# Designing a minibinder for a carrier domain-containing protein

The target is a carrier domain-containing protein from Mycobacteriaceae.

Target sequence: MSAIRSETPVAADTSEYQELVEWLTMKVAEYVNVPPDTIGIDTALADCGIDSVSGLALCADLRYEKGFDVETTIVWDYPTIDAIAEYLVAGGEAQ

Starting binder sequence: SAKARVKLLIENFKRDLRKKKSKEEIEEYGRKFKSVFGEEWKEPGVLEEFDREVDKVVEAFLNQ

Co-folded model of the target and the binder:
């Protein structure tokens, strides 16, 4: 069994970050039809195959499955899984 | 405004289509894009403009 997480330091709840990274990885893999272990959390989402339609689907899934009220532009504003997860752990946004 | 948002979405749509590799993928993506983003428009006439602009872009890509 390989560790999914590298040692991340701290400050943000690493369990929440890890949960989000795992969830985002599974979603991206589903949208682009590849095995989840091929998705790099630091790879640009556009290079993973994400486009406007799958980006909106991700936004909707973040809203309805995880409760984050993100903009429909989330995949361009935060263009990697790591960036999205960090943003959401840091408070995601208030309006 | 709704028209400004249509223009922005159309530019993103063009960027998406540049990454598609076949005419079939372009056609399928155009249909999906209209289905997914078409529900945003509540103003009269904007949905029809959006659909027309998407169709114009698809045709341009299919004919290049």
């Amino acid at each position: 069994m390989s560790a999914i997480r590298s040692e991340t330091p701290v400050a943000a709840d690493t369990s929440e970050y890890q949960e989000l990274v795992e969830w985002l990885t599974m979603k991206v893999a589903e949208y682009v039809n590849v095995p989840p272990d091929t998705i790099g959390i630091d790879t640009a989402l556009a290079d993973c195959g994400i486009d406007s339609v799958s980006g909106l689907a991700l936004c909707a899934d973040l809203r309805y499955e995880k409760g984050f009220d993100v903009e429909t532009t989330i995949v361009w504003d935060y263009p990697t899984i790591d960036a999205i997860a960090e943003y959401l752990v840091a408070g995601g946004e208030a309006q | 405004s709704a028209k400004a948002r249509v223009k922005l979405l159309i530019e993103n749509f063009k960027r998406d289509l540049r990454k598609k590799k076949s005419k079939e993928e372009i056609e399928e993506y155009g249909r999906k894009f209209k289905s997914v983003f078409g529900e945003e428009w509540k103003e009269p006439g904007v949905l029809e403009e959006f659909d027309r602009e998407v169709d114009k872009v698809v045709e341009a890509f299919l004919n290049q």

Every structure and outcome here is a model's prediction, not an experimental measurement.

## The binder's first two helices

Trial 1. How would you rate mutating the starting binder's arginine 15 to methionine, aspartate 16 to valine and valine 36 to isoleucine?

Result: Very harmful to predicted binding. In the starting design, our first reference, Asp16 hydrogen-bonds to target Ser52, Val36 rests against target Leu56, and Arg15 grazes target Trp76. The variant has no reliable placement on the target, and no single mutation can be blamed.

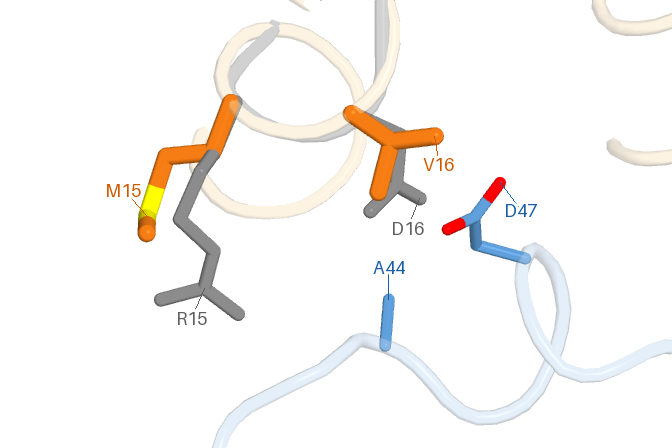
Aspartate 16 to valine and arginine 15 to methionine near target Ala44 and Asp47, with old side chains overlaid in gray, new ones orange and target residues blue. These views use one predicted model apiece and draw its polar contacts as dashes; the description keeps to bonds found in a majority of the models.

Trial 2. How would you describe the impact of aspartate 16 to alanine alone?

Result: Strongly negative, most likely. Alanine cannot reproduce the hydrogen bonds from this first-helix side chain to target Ser52 and its backbone. No convincing complex emerges, suggesting that those bonds help position the binder.

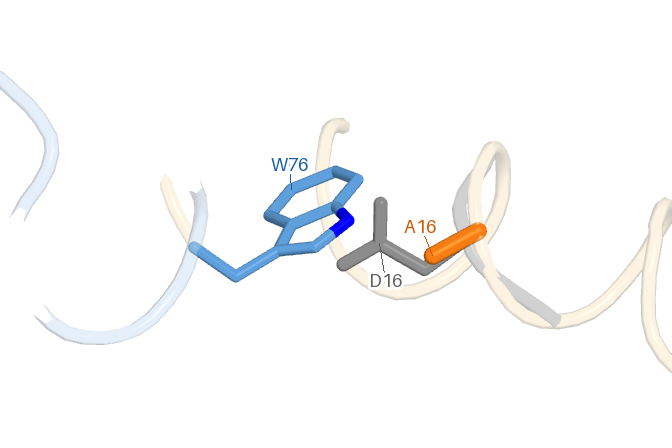
Aspartate 16 to alanine, with the binders overlaid and target Trp76 drawn.

Trial 3. Glutamate 40 to leucine, in the binder's second helix: keep or toss?

Result: Keep; predicted binding improves greatly, and this becomes the reference. Glu40 has no lasting target contact, whereas Leu40 nestles against target Leu56, Cys59, Ala60, Arg63 and Thr72, and its backbone hydrogen-bonds to Arg63. Covering this largely nonpolar patch probably explains the gain. The binder also shifts: its Arg5 gains a salt bridge to target Glu71, while its Lys20 loses one to target Asp51.

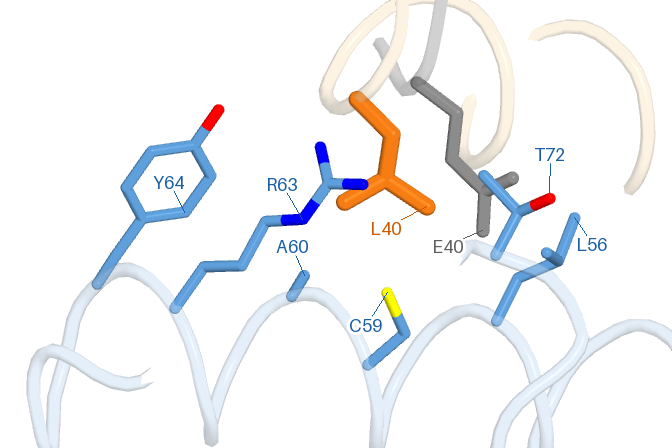
Glutamate 40 to leucine, overlaid beside target Leu56, Cys59, Ala60, Arg63 and Thr72.

Trial 4. Your budget covers only predicted improvements. Does combining phenylalanine 13 to threonine, aspartate 16 to tyrosine and leucine 40 to histidine qualify?

Result: It doesn't; predicted binding falls steeply. In the reference, Asp16 and the backbone of Phe13 hydrogen-bond to target Ser52, while Leu40 covers the nonpolar patch. The variant cannot be placed reliably, perhaps because both areas are disturbed at once.

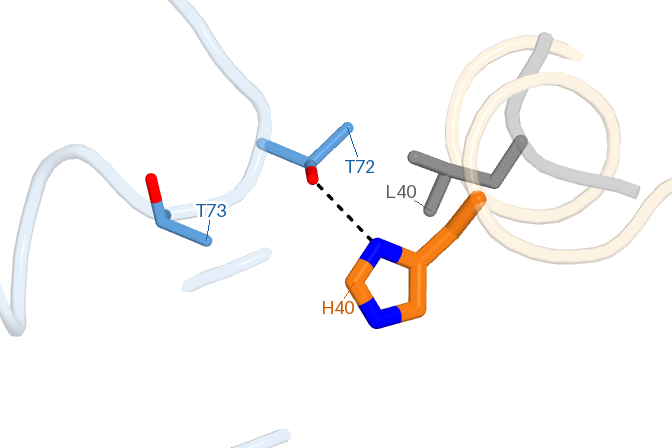
Leucine 40 to histidine, overlaid near target Thr72 and Thr73.

Trial 5. Is the variant with asparagine 12 to histidine, tyrosine 29 to phenylalanine and leucine 40 to valine predicted to strengthen or weaken binding?

Result: Predicted to strengthen it, so all three enter the reference. His12 keeps asparagine's packing and hydrogen bond with target Trp76 but loses a backbone bond to target Ser52. Phe29 still lies against target Asp51 and Val53, without tyrosine's hydrogen bonds. Val40 covers less of the patch but adds a backbone bond to target Tyr64. These contacts do not readily explain the gain.

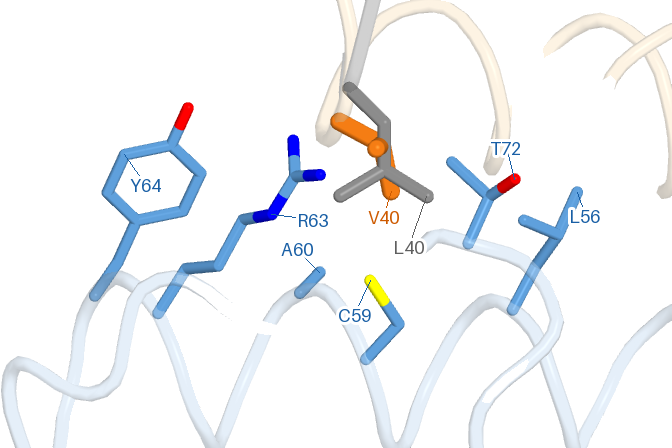
Leucine 40 to valine beside target Leu56, Cys59, Ala60, Arg63 and Tyr64.

## Around the target's Glu71, Ser52 and Trp76

Trial 6. Is complex formation favored or disfavored by changing the binder's arginine 5 to lysine?

Result: Neither; predicted formation is about the same, and the reference stands. Lys5 loses the salt bridge to target Glu71 but keeps another to Asp77 and a hydrogen bond to Thr73. Either positive side chain appears to suit this acidic edge.

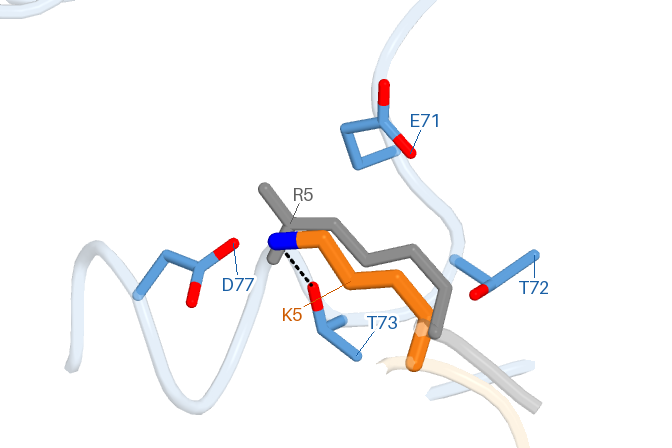
Arginine 5 to lysine beside target Glu71, Thr72, Thr73 and Asp77.

Trial 7. How would you rate aspartate 16 to tyrosine on its own?

Result: Very harmful, most likely. The reference's Asp16 hydrogen-bonds to target Ser52, but with tyrosine no dependable binding arrangement appears. Tyrosine can form hydrogen bonds too, so its bulk and longer reach are plausible culprits.

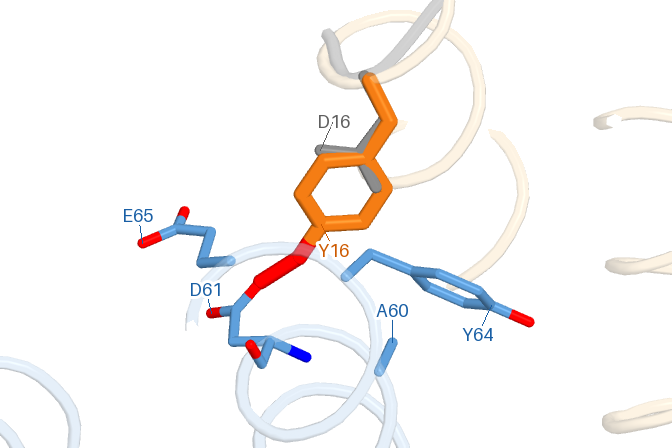
Aspartate 16 to tyrosine, overlaid near target Ala60, Asp61, Tyr64 and Glu65.

Trial 8. What is the impact of leucine 8 to asparagine, histidine 12 to leucine and phenylalanine 13 to asparagine, all in the binder's first helix?

Result: Strongly negative for predicted binding. Leu12 still meets target Trp76 but loses the hydrogen bond. Positions 8 and 13 only brush target Thr73 and Ser52 respectively, before and after. Making them polar may weaken the binder's own packing, though the three effects cannot be separated.

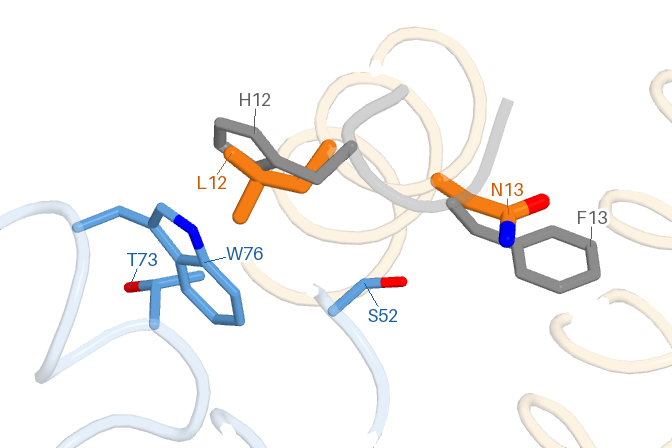
Histidine 12 to leucine and phenylalanine 13 to asparagine, with target Ser52, Thr73 and Trp76.

## The binder's second helix and the following loop

Trial 9. Lysine 42 to arginine: keep or toss?

Result: Either; predicted binding is essentially unaffected, and the reference keeps lysine. This loop residue goes from skimming target Tyr64 to having no persistent contact, so it probably contributes little.

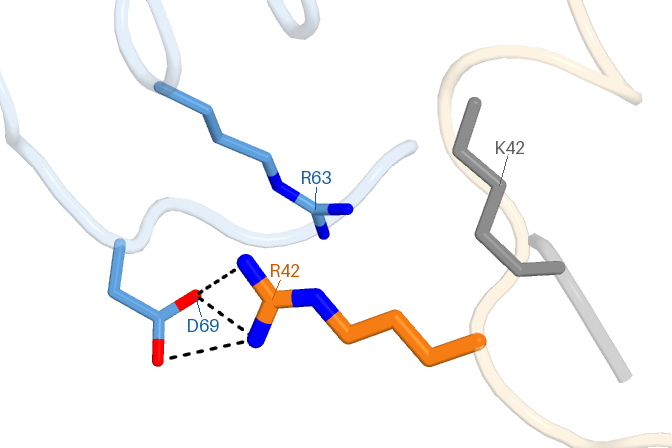
Lysine 42 to arginine, overlaid near target Arg63 and Asp69.

Trial 10. If only predicted improvements are affordable, does combining phenylalanine 33 to tryptophan, phenylalanine 37 to isoleucine and glutamate 39 to arginine qualify?

Result: It doesn't; predicted binding is flat. Trp33 adds a hydrogen bond to target Ser52, and Arg39 a salt bridge to target Asp61. However, the smaller Ile37 nearly loses touch with target Leu56, and binder Val40 no longer presses on target Ala60. Gains and losses may cancel.

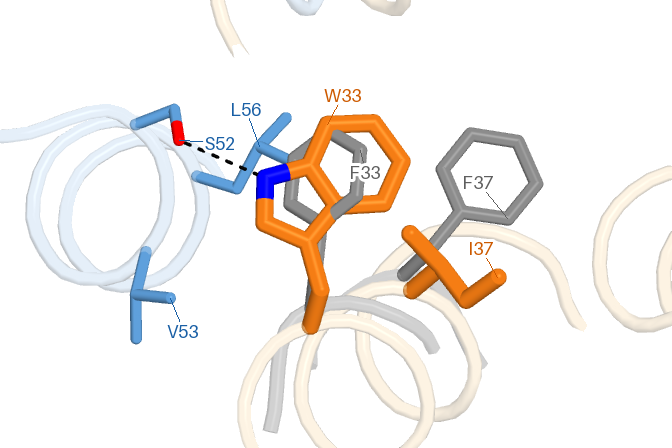
Phenylalanine 33 to tryptophan and phenylalanine 37 to isoleucine, with target Ser52, Val53 and Leu56.

Trial 11. Is valine 40 to glutamate predicted to strengthen or weaken binding?

Result: Predicted to weaken it. Glu40 forms a salt bridge with target Arg63 but gives up valine's packing against target Leu56 and Cys59. The charge pair apparently cannot repay the lost nonpolar contact.

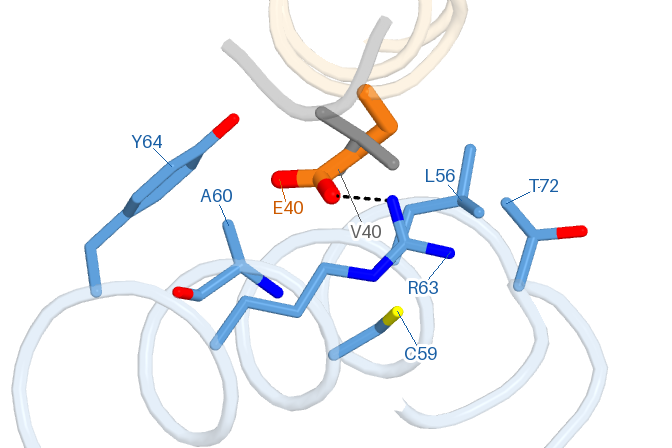
Valine 40 to glutamate beside target Leu56, Cys59, Ala60 and Arg63.

Trial 12. Is complex formation favored or disfavored by leucine 9 to glutamate, aspartate 16 to leucine and tryptophan 41 to isoleucine?

Result: Heavily disfavored in the prediction, with no trustworthy placement. In the reference, Leu9 sits against target Leu56, Thr72, Thr73 and Trp76, and Trp41 against Thr72. Putting a charge into Leu9's snug site and removing Asp16's hydrogen bonds could each be costly.

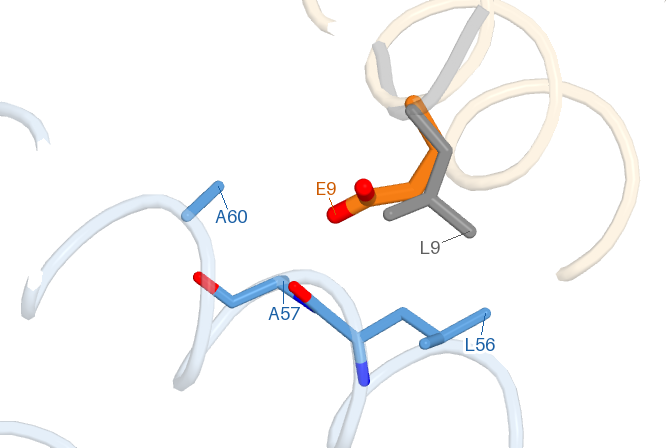
Leucine 9 to glutamate, overlaid near target Leu56, Ala57 and Ala60.

Trial 13. How would you rate arginine 5 to lysine, valine 40 to leucine and tryptophan 41 to glutamate together?

Result: Beneficial, most likely; this becomes the reference. Leu40 extends valine's packing to target Arg63 and Thr72, while Glu41 abandons tryptophan's contact with Thr72. Lys5 stays against target Glu71 and Thr73 without arginine's salt bridges, and binder Leu8 now packs against Thr73. Leucine may fit better without a bulky neighbor, but no trial isolates that effect.

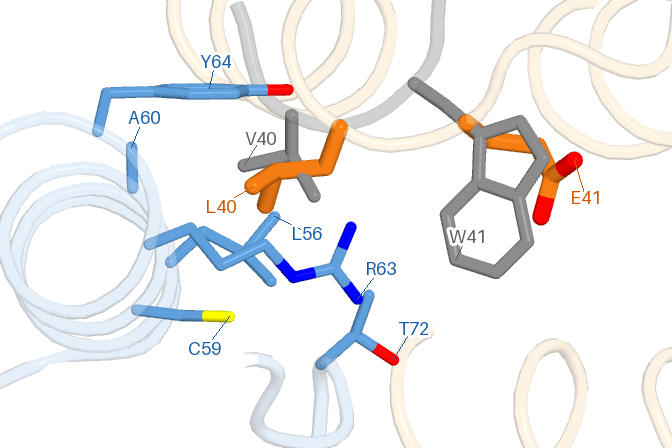
Valine 40 to leucine and tryptophan 41 to glutamate, with target Leu56, Arg63 and Thr72.

## The edges and middle of the interface

Trial 14. How would you describe the impact of lysine 5 to glutamate, aspartate 16 to serine and glutamate 39 to isoleucine?

Result: Negligible, most likely, so the reference stays. Glu5 lies near the like charge of target Glu71 but gains a hydrogen bond to Thr72. Ile39 preserves the backbone bond to target Tyr64. Ser16 still hydrogen-bonds to the backbone of target Ser52 and removes a negative charge beside target Asp51, which may explain why this small polar replacement is tolerated.

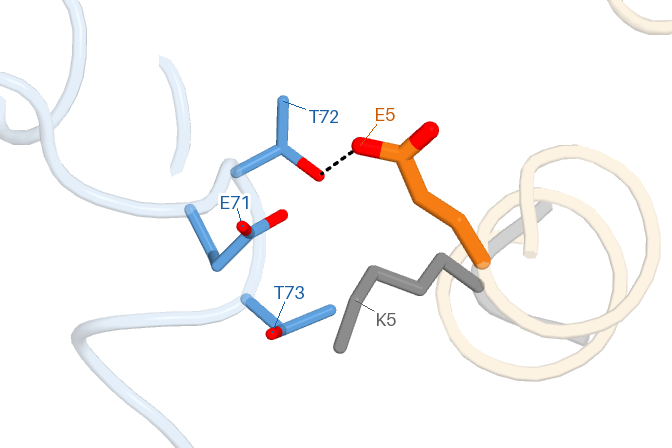
Lysine 5 to glutamate beside target Glu71, Thr72 and Thr73.

Trial 15. Lysine 5 to arginine, lysine 7 to arginine and the binder's own aspartate 51 to leucine: keep or toss?

Result: Either; predicted binding hardly moves, and none is carried forward. Arg5 regains a salt bridge to target Glu71 without evident benefit. Binder positions 7 and 51, in the first and third helices, make no steady contact in either version.

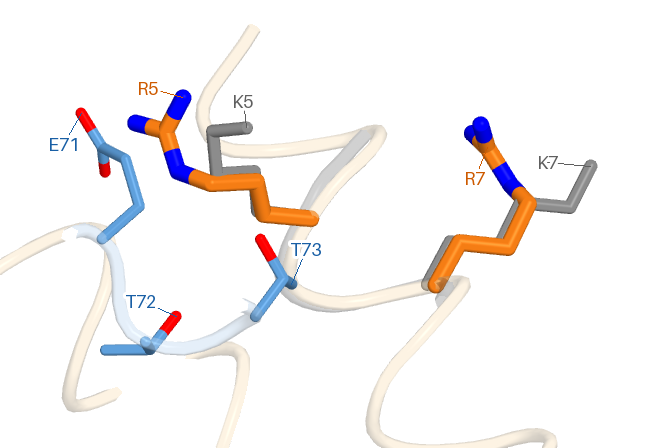
Lysine 5 to arginine and lysine 7 to arginine, with target Glu71, Thr72 and Thr73.

Trial 16. On a budget reserved for predicted gains, does combining phenylalanine 37 to tryptophan, glutamate 39 to proline and leucine 40 to methionine qualify?

Result: It doesn't; predicted binding goes down. Trp37 picks up contact with target Thr72 as Met40 loses it. Pro39 retains the backbone bond to target Tyr64, though proline may strain the helix. The contacts alone leave the cause unclear.

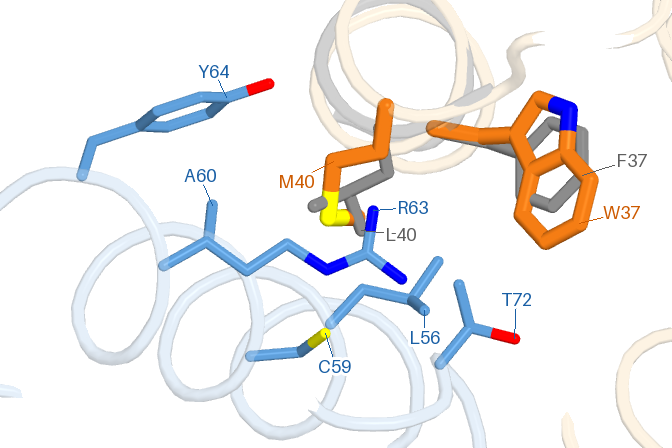
Leucine 40 to methionine and phenylalanine 37 to tryptophan, with target Leu56, Arg63 and Thr72.

Trial 17. Is phenylalanine 13 to serine predicted to strengthen or weaken binding?

Result: Predicted to weaken it. Both residues merely graze target Ser52, yet binder Lys5 and Leu8 lose their packing against target Thr73, and binder Phe29 against target Asp51. The Phe13 ring probably braces the binder so that other residues meet the target.

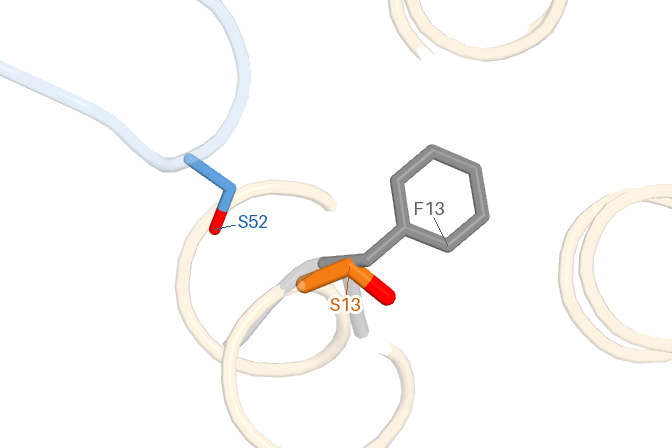
Phenylalanine 13 to serine beside target Ser52.

Trial 18. Is complex formation favored or disfavored by leucine 40 to glutamate?

Result: Disfavored, according to the prediction. Glu40 gains a salt bridge to target Arg63 and a hydrogen bond to Tyr64, but leaves Leu56, Cys59 and Thr72. Binder Leu9 also loses contact with target Leu56. Again, nonpolar coverage seems worth more here than added polar bonds.

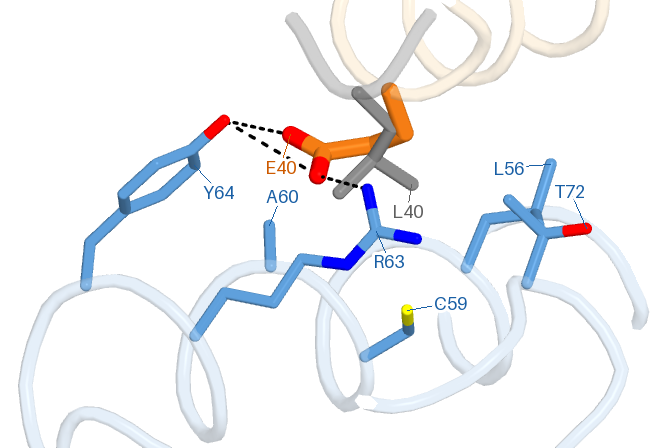
Leucine 40 to glutamate beside target Leu56, Cys59, Arg63, Tyr64 and Thr72.

Trial 19. How would you rate lysine 32 to alanine, in the binder's second helix?

Result: Neutral, most likely, and the reference keeps lysine. Both side chains lean on target Val53, so lysine's length and charge appear dispensable.

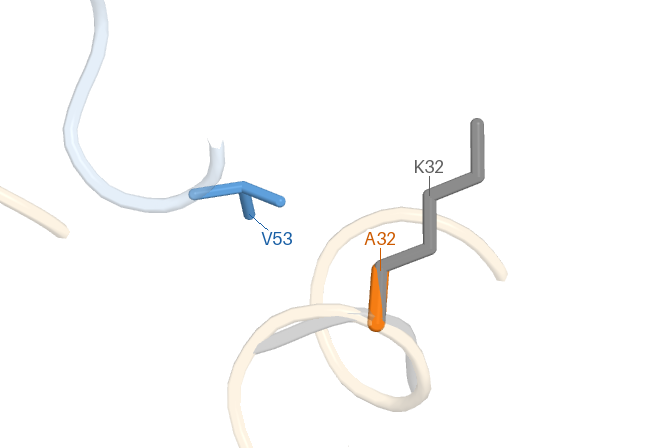
Lysine 32 to alanine beside target Val53.

## The whole interface

The best design comes from trial 13 and is predicted to bind far better than the start. It carries arginine 5 to lysine, asparagine 12 to histidine, tyrosine 29 to phenylalanine, glutamate 40 to leucine and tryptophan 41 to glutamate.

Final binder sequence: SAKAKVKLLIEHFKRDLRKKKSKEEIEEFGRKFKSVFGELEKEPGVLEEFDREVDKVVEAFLNQ

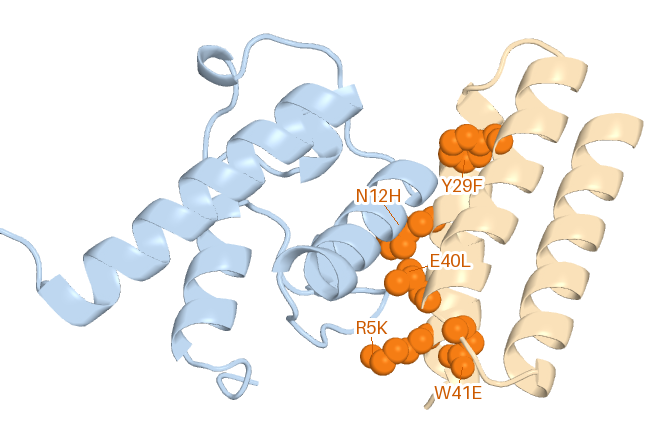
The final complex, with the target pale blue, the binder pale orange and side chains that differ from the start as orange spheres.

The predictions favor a branched nonpolar side chain at binder position 40, leucine in the best design, covering the target's Leu56, Cys59 and Ala60. Binder Leu9, Phe29, Phe33, Val36 and Phe37 extend that nonpolar face over target Val53 and Leu56, with Phe13 apparently supporting it.

They also favor a small hydrogen-bonding residue at binder position 16 facing target Ser52: aspartate, or serine in the one combination tried. At position 12, histidine and asparagine both pack against and hydrogen-bond to target Trp76. Binder positions 5, 32 and 42 tolerate the replacements tried.

The predictions argue against nonpolar or bulky residues at binder position 16, small polar residues at 13 and glutamate at 40. On this target, they do not reward a new salt bridge that comes at the expense of nonpolar packing.